A Nanobody Against Gp157, Swap by Swap

The target was the protein Gp157, or possibly one domain of it. Its binding site combined strands, helices and loops, and offered hydrophobic side chains alongside exposed backbone groups. The binder was a 120-residue nanobody, numbered here sequentially rather than by an antibody scheme.

Target sequence: MNVKCIRFLSAENIVADLVEETDDYITIRDAIVAMPIEDGSKVGFAPFAPLQDPNESELTIPKSMVMYITKVAPNLEEQYNSMFQRIVAPNKKIIV

Starting nanobody: QVQLQESGGGLVQAGGSLRLSCAASGSILRIFAMGWYRQAPGKEREQVAGIVGRGLTKYADSVKGRFTISRDNDTVYLQMNSLKPEDTAVYYCAASFRVVDFGTLPNAYWGQGTQVTVSS

Structure prediction before any mutation:
């Protein structure tokens, strides 16, 4: 996982797994948008692409839409990973 | 619209267990967070547990270590162990397209509620 904070020129603040970066595009996975709550004391999150096929998780974005890409704070990264990491079923096939 | 169907409530003796289930249907948008709330007579509704995405969980202090929330697609579960009389309440399933503070469900859709009664 390579979790980044990404700001688009359209002003969205995104947390996502940065899968690939080329000169022209980035590919991100499991993107969520951060939204300040009206009073500014809390932050909300929602899927960036809420209509995307539930079996899909990647988006390819033109790099021309990207204002910056930067590190996320360790606590935010930990919470993000908990949202999207696969949970191993405890009573099923436990692989050693 | 989004509809939530709850099951698993009932009467149980203190120290017993119950498992609640709730299935959401009718949503075009991805449901990002689900959770369980409860309301006892004369009290305000409180969040019992929430789950964001597939695995980020949050619990009320009063139920930590006894209750476990889990989710499979648009079905959410609450395993309730070591039940106490103070857990007696109507339990409501909730779903939201977003989350606040990694576990609070704003603008939630609600189930009809299921009664959980824990006798001494």
């Amino acid at each position: 996982m390579n979790v980044k904070c990404i700001r688009f020129l359209s002003a969205e603040n995104i947390v996502a797994d940065l899968v690939e970066e080329t000169d022209d595009y980035i590919t991100i996975r499991d993107a969520i948008v951060a939204m300040p709550i009206e009073d500014g004391s809390k932050v909300g999150f929602a899927p960036f692409a809420p209509l995307q096929d539930p079996n899909e998780s990647e988006l390819t974005i033109p790099k021309s839409m990207v204002m910056y890409i930067t590190k996320v704070a360790p606590n935010l990264e930990e919470q993000y990973n908990s949202m999207f990491q696969r949970i191993v079923a405890p009573n099923k096939k436990i692989i050693v | 619209q989004v509809q939530l169907q709850e099951s698993g409530g009932g009467l149980v003796q203190a120290g017993g267990s119950l498992r609640l289930s709730c299935a959401a249907s009718g949503s075009i948008l991805r449901i990002f967070a689900m959770g369980w709330y409860r309301q006892a007579p004369g009290k305000e509704r409180e969040q019992v547990a929430g789950i964001v995405g597939r695995g980020l969980t949050k619990y009320a202090d009063s139920v930590k270590g006894r209750f476990t929330i889990s989710r499979d697609n648009d079905t959410v579960y609450l395993q309730m162990n070591s039940l106490k009389p103070e857990d007696t309440a109507v339990y409501y399933c909730a779903a939201s397209f977003r989350v606040v503070d990694f576990g609070t469900l704003p603008n939630a859709y609600w189930g009809q509620g299921t009664q959980v009664t824990v006798s001494s």

All structures were predicted, and each outcome came from comparing computed interface scores, with nothing measured.

At the start, the nanobody's CDR1 loop lay against target residues including Pro47 and Pro50, while CDR2 met the helix bearing Ser82 and Met83. CDR3 ran along the target strand containing Val43 and Phe45. Each trial altered the best design so far, initially this starting nanobody.

The first trial, D101E in CDR3, gave a large predicted loss. Asp101 had rested against target Lys42 and shared a backbone hydrogen bond with target Val43. Glutamate keeps the charge and adds only a methylene group, yet the variant could not be placed reliably on the target. Extra length may have been hard to accommodate so close to the strand.

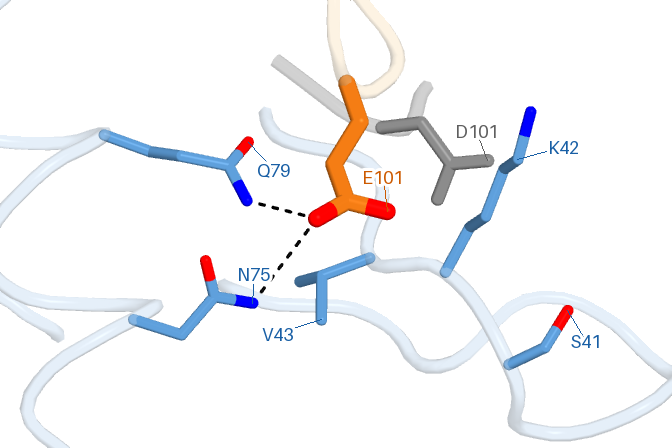
D101E near target Lys42 and Val43, with the old side chain gray, the new one orange and the target's residues blue. In every panel, a dashed line is a polar contact in that particular model; a bond that most other predictions lack is treated as absent in the text.

The second trial paired G55W in CDR2 with F102N in CDR3, and was predicted to destabilize the complex greatly. Gly55 had made a backbone hydrogen bond to target Ser82, and Phe102 had nestled among target Phe45, Leu76, Gln79 and Met83. No dependable binding geometry emerged. Either added bulk at 55 or a small polar group in the largely hydrophobic site at 102 could have been responsible.

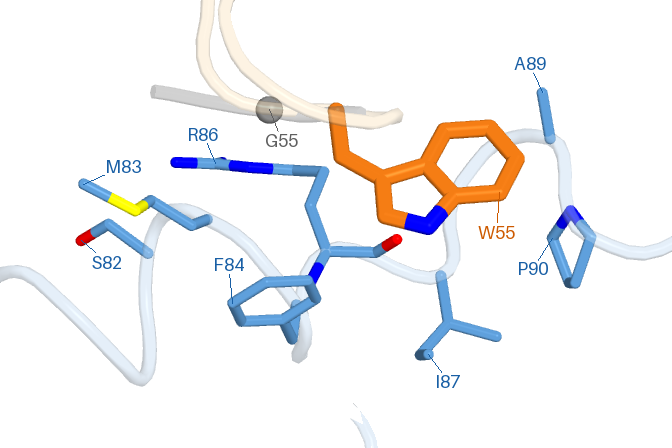
G55W beside target Ser82, Met83 and Phe84.

G55P, tried alone, was far inferior by the score, and its placement was uncertain. Proline lacks an amide hydrogen and restricts the backbone, so it may have been unable to adopt the shape that let Gly55 bond with target Ser82.

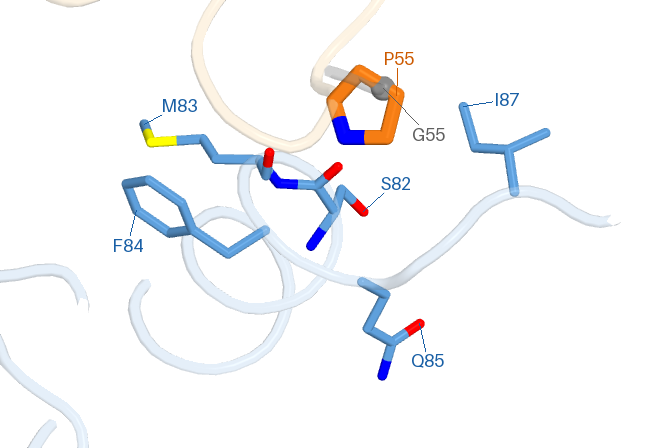
G55P laid onto the earlier design's pose, near target Ser82 and Met83.

The predicted effect of R98F in CDR3 was about neutral. Phenylalanine touched target Met35 and Ala46, just as arginine had, suggesting that this contact needed no positive charge. The swap was not retained.

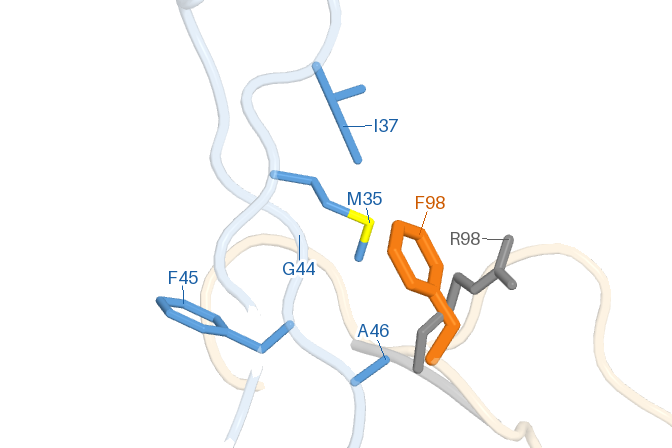
R98F beside target Met35 and Ala46.

Combining G53L in CDR2 with D101W produced a large predicted loss. Gly53 had only grazed target Met83, while Asp101 lay against the target strand at Lys42 and Val43. Both swaps added bulk where room may have been scarce, but with no trustworthy model of the complex, their effects could not be separated.

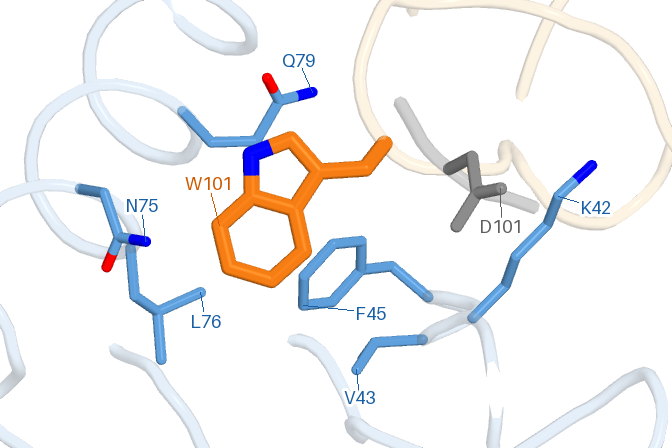
D101W near target Lys42, Val43 and Phe45.

Next came V99M with V100W, both in CDR3, and the predicted effect was strongly negative. Val99 had touched target Phe45 and bonded to its backbone, and Val100 had contacted target Ile37 and Lys42. The variant found no convincing position. Valine's branched side chain favors an extended backbone, so the replacements may have disturbed the pairing of this loop with the target strand.

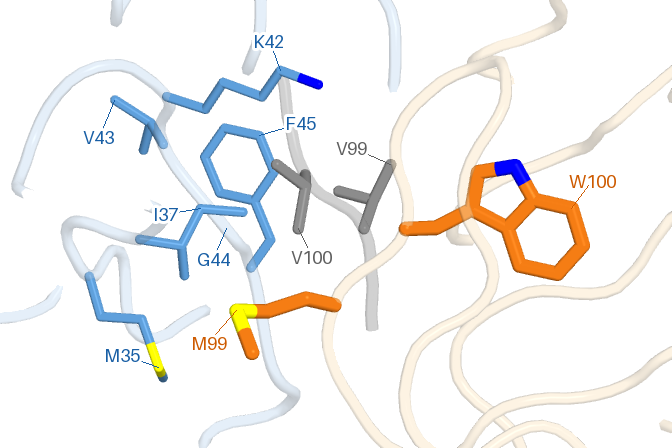
V99M and V100W near target Ile37, Lys42 and Phe45.

V99A together with F102W was plainly inferior by the score. Ala99 kept the backbone hydrogen bond to target Phe45 but lost valine's packing against it. Trp102 reached the same target residues as phenylalanine, while the nanobody's Leu56 lost touch with target Gln79. The smaller side chain may have left a gap, or the larger ring may have displaced its neighbors.

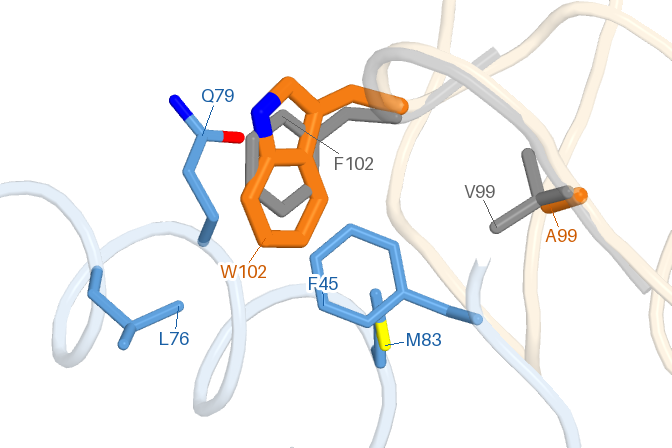
F102W and V99A with target Phe45, Leu76, Gln79 and Met83.

In CDR1, L29V and R30I together brought a clear predicted gain. Val29 still touched target Pro50, although it gave up leucine's contact with target Leu51. Ile30 preserved arginine's backbone hydrogen bond to Pro50 and added packing against target Pro47 and Pro50. Proline rings offer a nonpolar surface that suits isoleucine, a plausible explanation, though neither swap was tested alone. Both were carried forward in the best design so far.

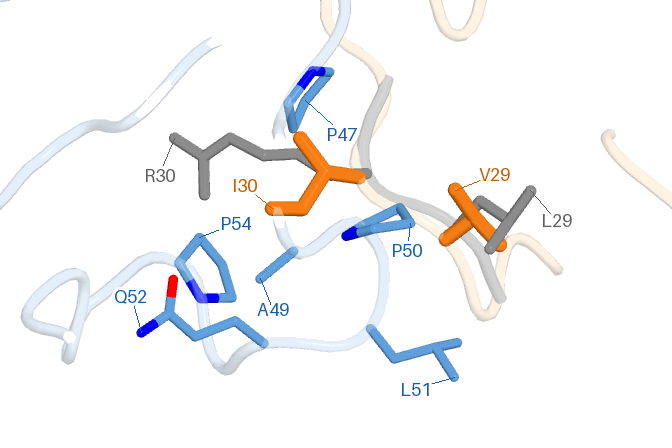
R30I and L29V beside target Pro47, Pro50 and Leu51.

On that background, V99M with F102M was predicted to destabilize the complex severely. The original valine and phenylalanine had both pressed against target Phe45, and with methionines the binding geometry became uncertain. Flexible chains may have been poor substitutes for these more rigid shapes, despite being hydrophobic too.

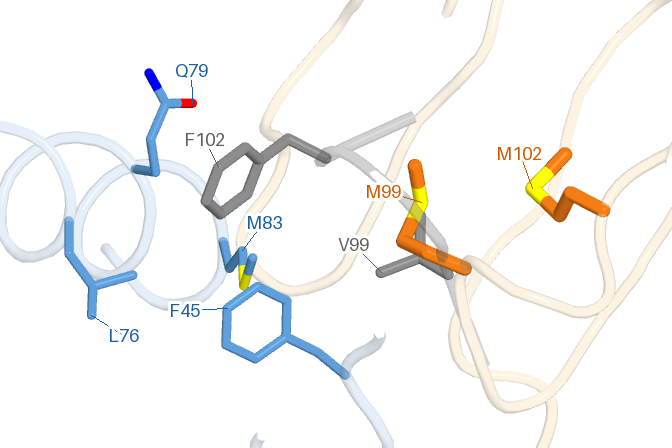
V99M and F102M laid onto the earlier design's pose, near target Phe45, Leu76, Gln79 and Met83.

For G55I with R98H, the result was a large predicted loss. Gly55 had by now only brushed target Ser82 and Met83, whereas Ile55 contacted target Gln85. His98 touched target Met35 and Ala46, where arginine had been reaching only Ala46, and the nanobody's Ile28 and Val29 picked up target Leu51. However, Val99 lost its packing on target Phe45, and Phe102 drew away from target Leu76. New contacts at the margins apparently could not compensate for a loosened center.

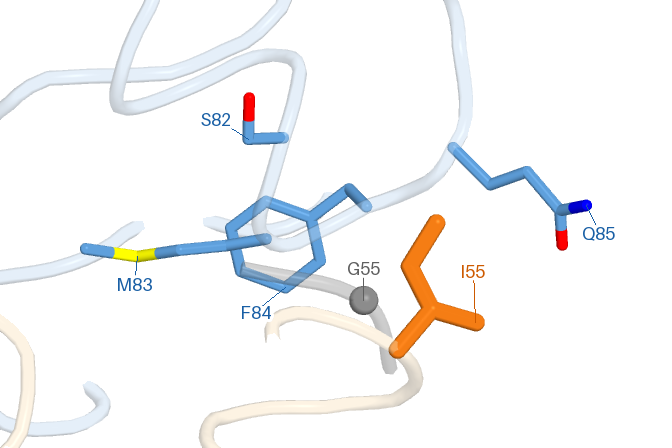
G55I beside target Ser82, Met83 and Gln85.

R98W was clearly superior by the score. In place of arginine's contact with target Ala46, tryptophan spread across target Met35, Ile37, Gly44 and Ala46. The nanobody's Asp101 also gained a further hydrogen bond to the backbone of target Val43. The broad indole ring probably covered this nonpolar strand surface more fully than phenylalanine had in the earlier trial. Trp98 joined the best design so far.

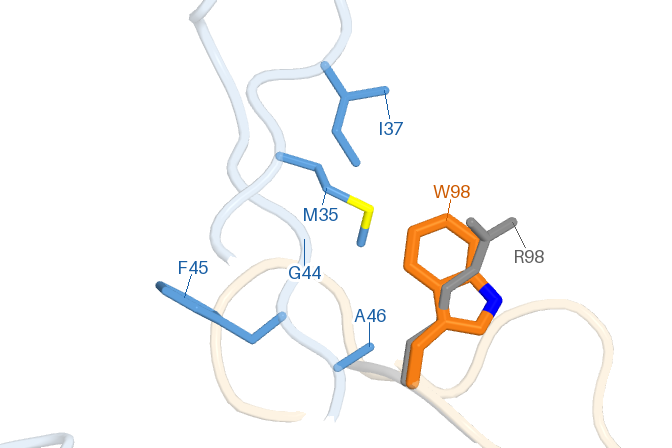
R98W with target Met35, Ile37, Gly44 and Ala46.

The predicted effect of F32Y in CDR1 was strongly negative. Phe32 had sat among target Ile32, Phe45, Ala46 and Pro47, and the tyrosine variant could not be positioned with confidence. Tyrosine adds only a hydroxyl, but that group needs space and a hydrogen-bonding partner, which this hydrophobic patch may have lacked.

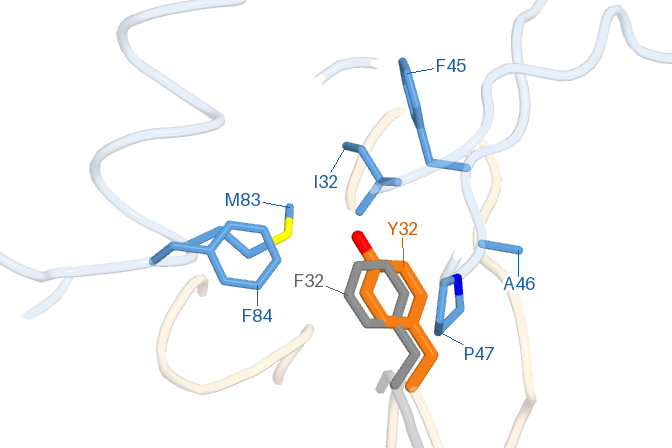
F32Y among target Ile32, Phe45, Ala46 and Pro47.

At the same position, F32R also gave a large predicted loss, again without a reliable placement. Arginine replaced the ring with a flexible, charged chain that would be costly to bury against target Ile32 and Phe45.

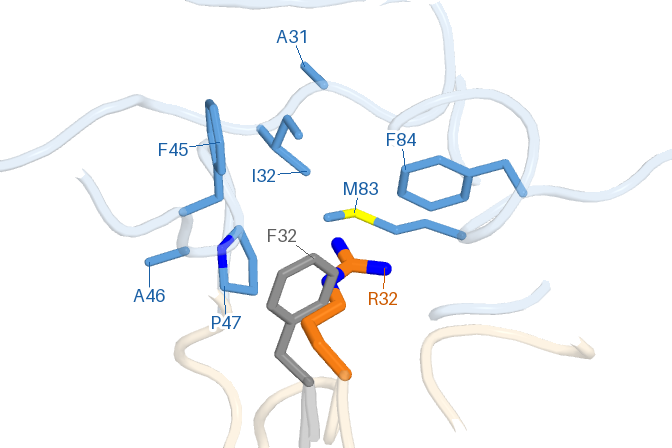
F32R near target Ile32, Phe45 and Pro47.

D101G and A108P, both in CDR3, were together predicted to stabilize the complex clearly. Gly101 retained the backbone hydrogen bond to target Val43 but shed aspartate's additional bond there and its contact with target Lys42. Neither alanine nor proline at 108 touched the target consistently, so the contacts did not explain the gain. Glycine may have eased the approach to the strand, or proline may have steadied the loop. Both swaps entered the best design so far.

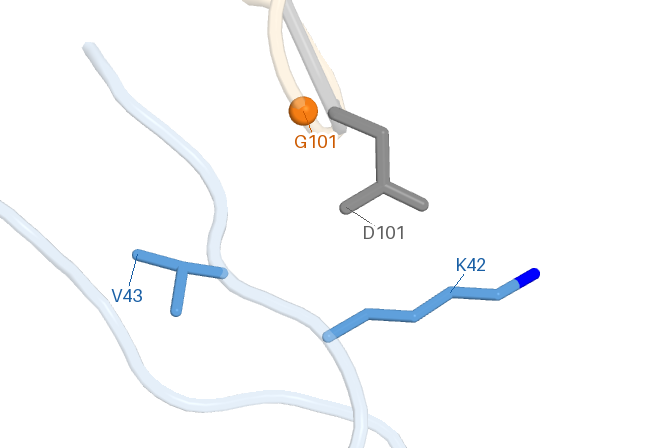
D101G beside target Lys42 and Val43.

F102L was far inferior by the score. Of phenylalanine's target partners, Phe45, Leu76, Gln79 and Met83, leucine kept only Gln79, and the nanobody shifted. Its Arg54 lost a hydrogen bond to the backbone of target Phe84, and its Leu56 parted from Gln79. Leucine seemed too small to bridge the target's strand and helices as the ring had.

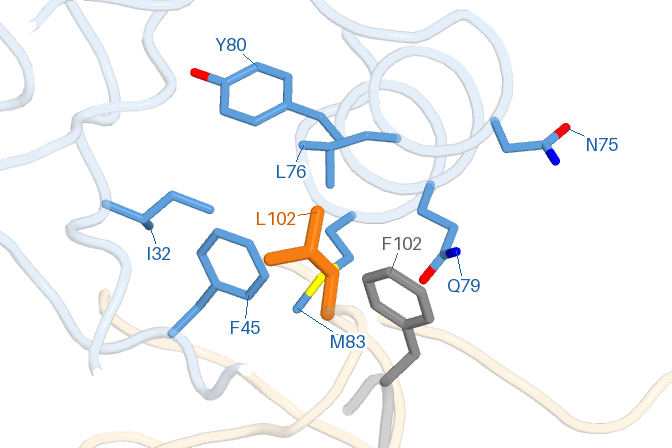
F102L among target Phe45, Leu76, Gln79 and Met83.

Pairing F32L with F102L was predicted to destabilize the complex greatly. The trial removed rings that both contacted target Phe45, with Phe32 by now also reaching target Phe84, and no credible arrangement remained. Since F102L had already fared badly alone, the contribution of F32L was unclear.

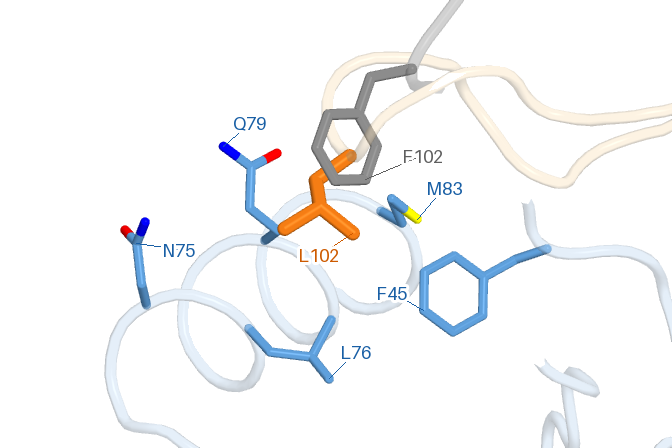
F102L near target Phe45, Leu76 and Met83.

In CDR2, R54N caused a large predicted loss. In the best design so far, Arg54 formed a salt bridge with target Asp30, lay against target Phe84 and hydrogen-bonded to its backbone. The shorter, neutral asparagine preserved only the position's backbone bond to target Met83. Arginine's reach and charge apparently outweighed any repulsion from nearby target Arg86.

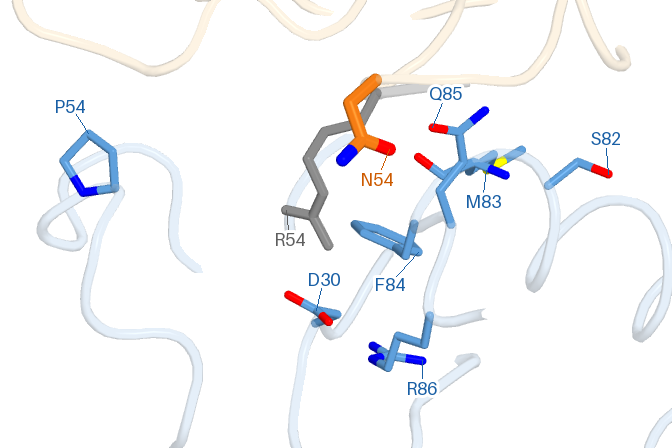
R54N with target Asp30, Met83, Phe84 and Arg86.

For F102L with G103F in CDR3, the predicted effect was strongly negative. Leu102 touched target Phe45 and Gln79 but missed Leu76 and Met83, although the nanobody's Phe32 gained contact with Met83. Like the glycine before it, Phe103 made no lasting contact with the target, so a ring placed next door did not replace the one removed.

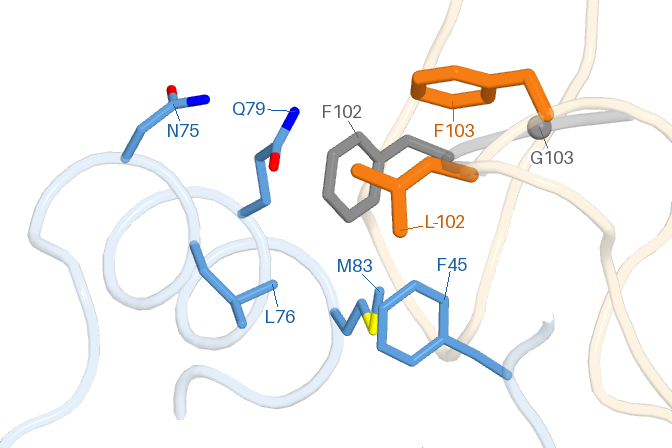
F102L and G103F near target Phe45, Leu76, Gln79 and Met83.

The best design overall carried L29V, R30I, R98W, D101G and A108P. It was far superior to the start by the score, and its interface was predicted with confidence.

Final nanobody: QVQLQESGGGLVQAGGSLRLSCAASGSIVIIFAMGWYRQAPGKEREQVAGIVGRGLTKYADSVKGRFTISRDNDTVYLQMNSLKPEDTAVYYCAASFWVVGFGTLPNPYWGQGTQVTVSS

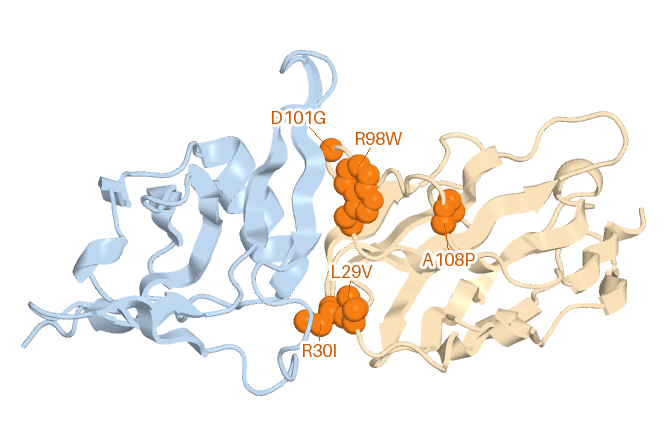
The whole final complex, with the target pale blue, the nanobody pale orange and side chains that differ from the start as orange spheres.

The predictions favored a binder that enclosed target Phe45 with phenylalanines at 32 and 102 and valine at 99, while pairing its CDR3 backbone with target Val43 and Phe45. Around this center, they favored a broad tryptophan at 98 over target Met35, Gly44 and Ala46, and a long, positive arginine at 54 reaching target Asp30 and Phe84. Val29 with Ile30 suited the target's proline-bearing loop, and Gly101 with Pro108 suited CDR3, though each was supported only as a pair. Val100 against target Ile37 and Leu56 against the helix bearing Met83 remained in place throughout the retained designs. The changes to avoid, by these predictions, were polar or charged groups at 32, smaller side chains at 102, a short neutral residue at 54, larger residues at 101, and proline or, less certainly, bulky residues in place of Gly55.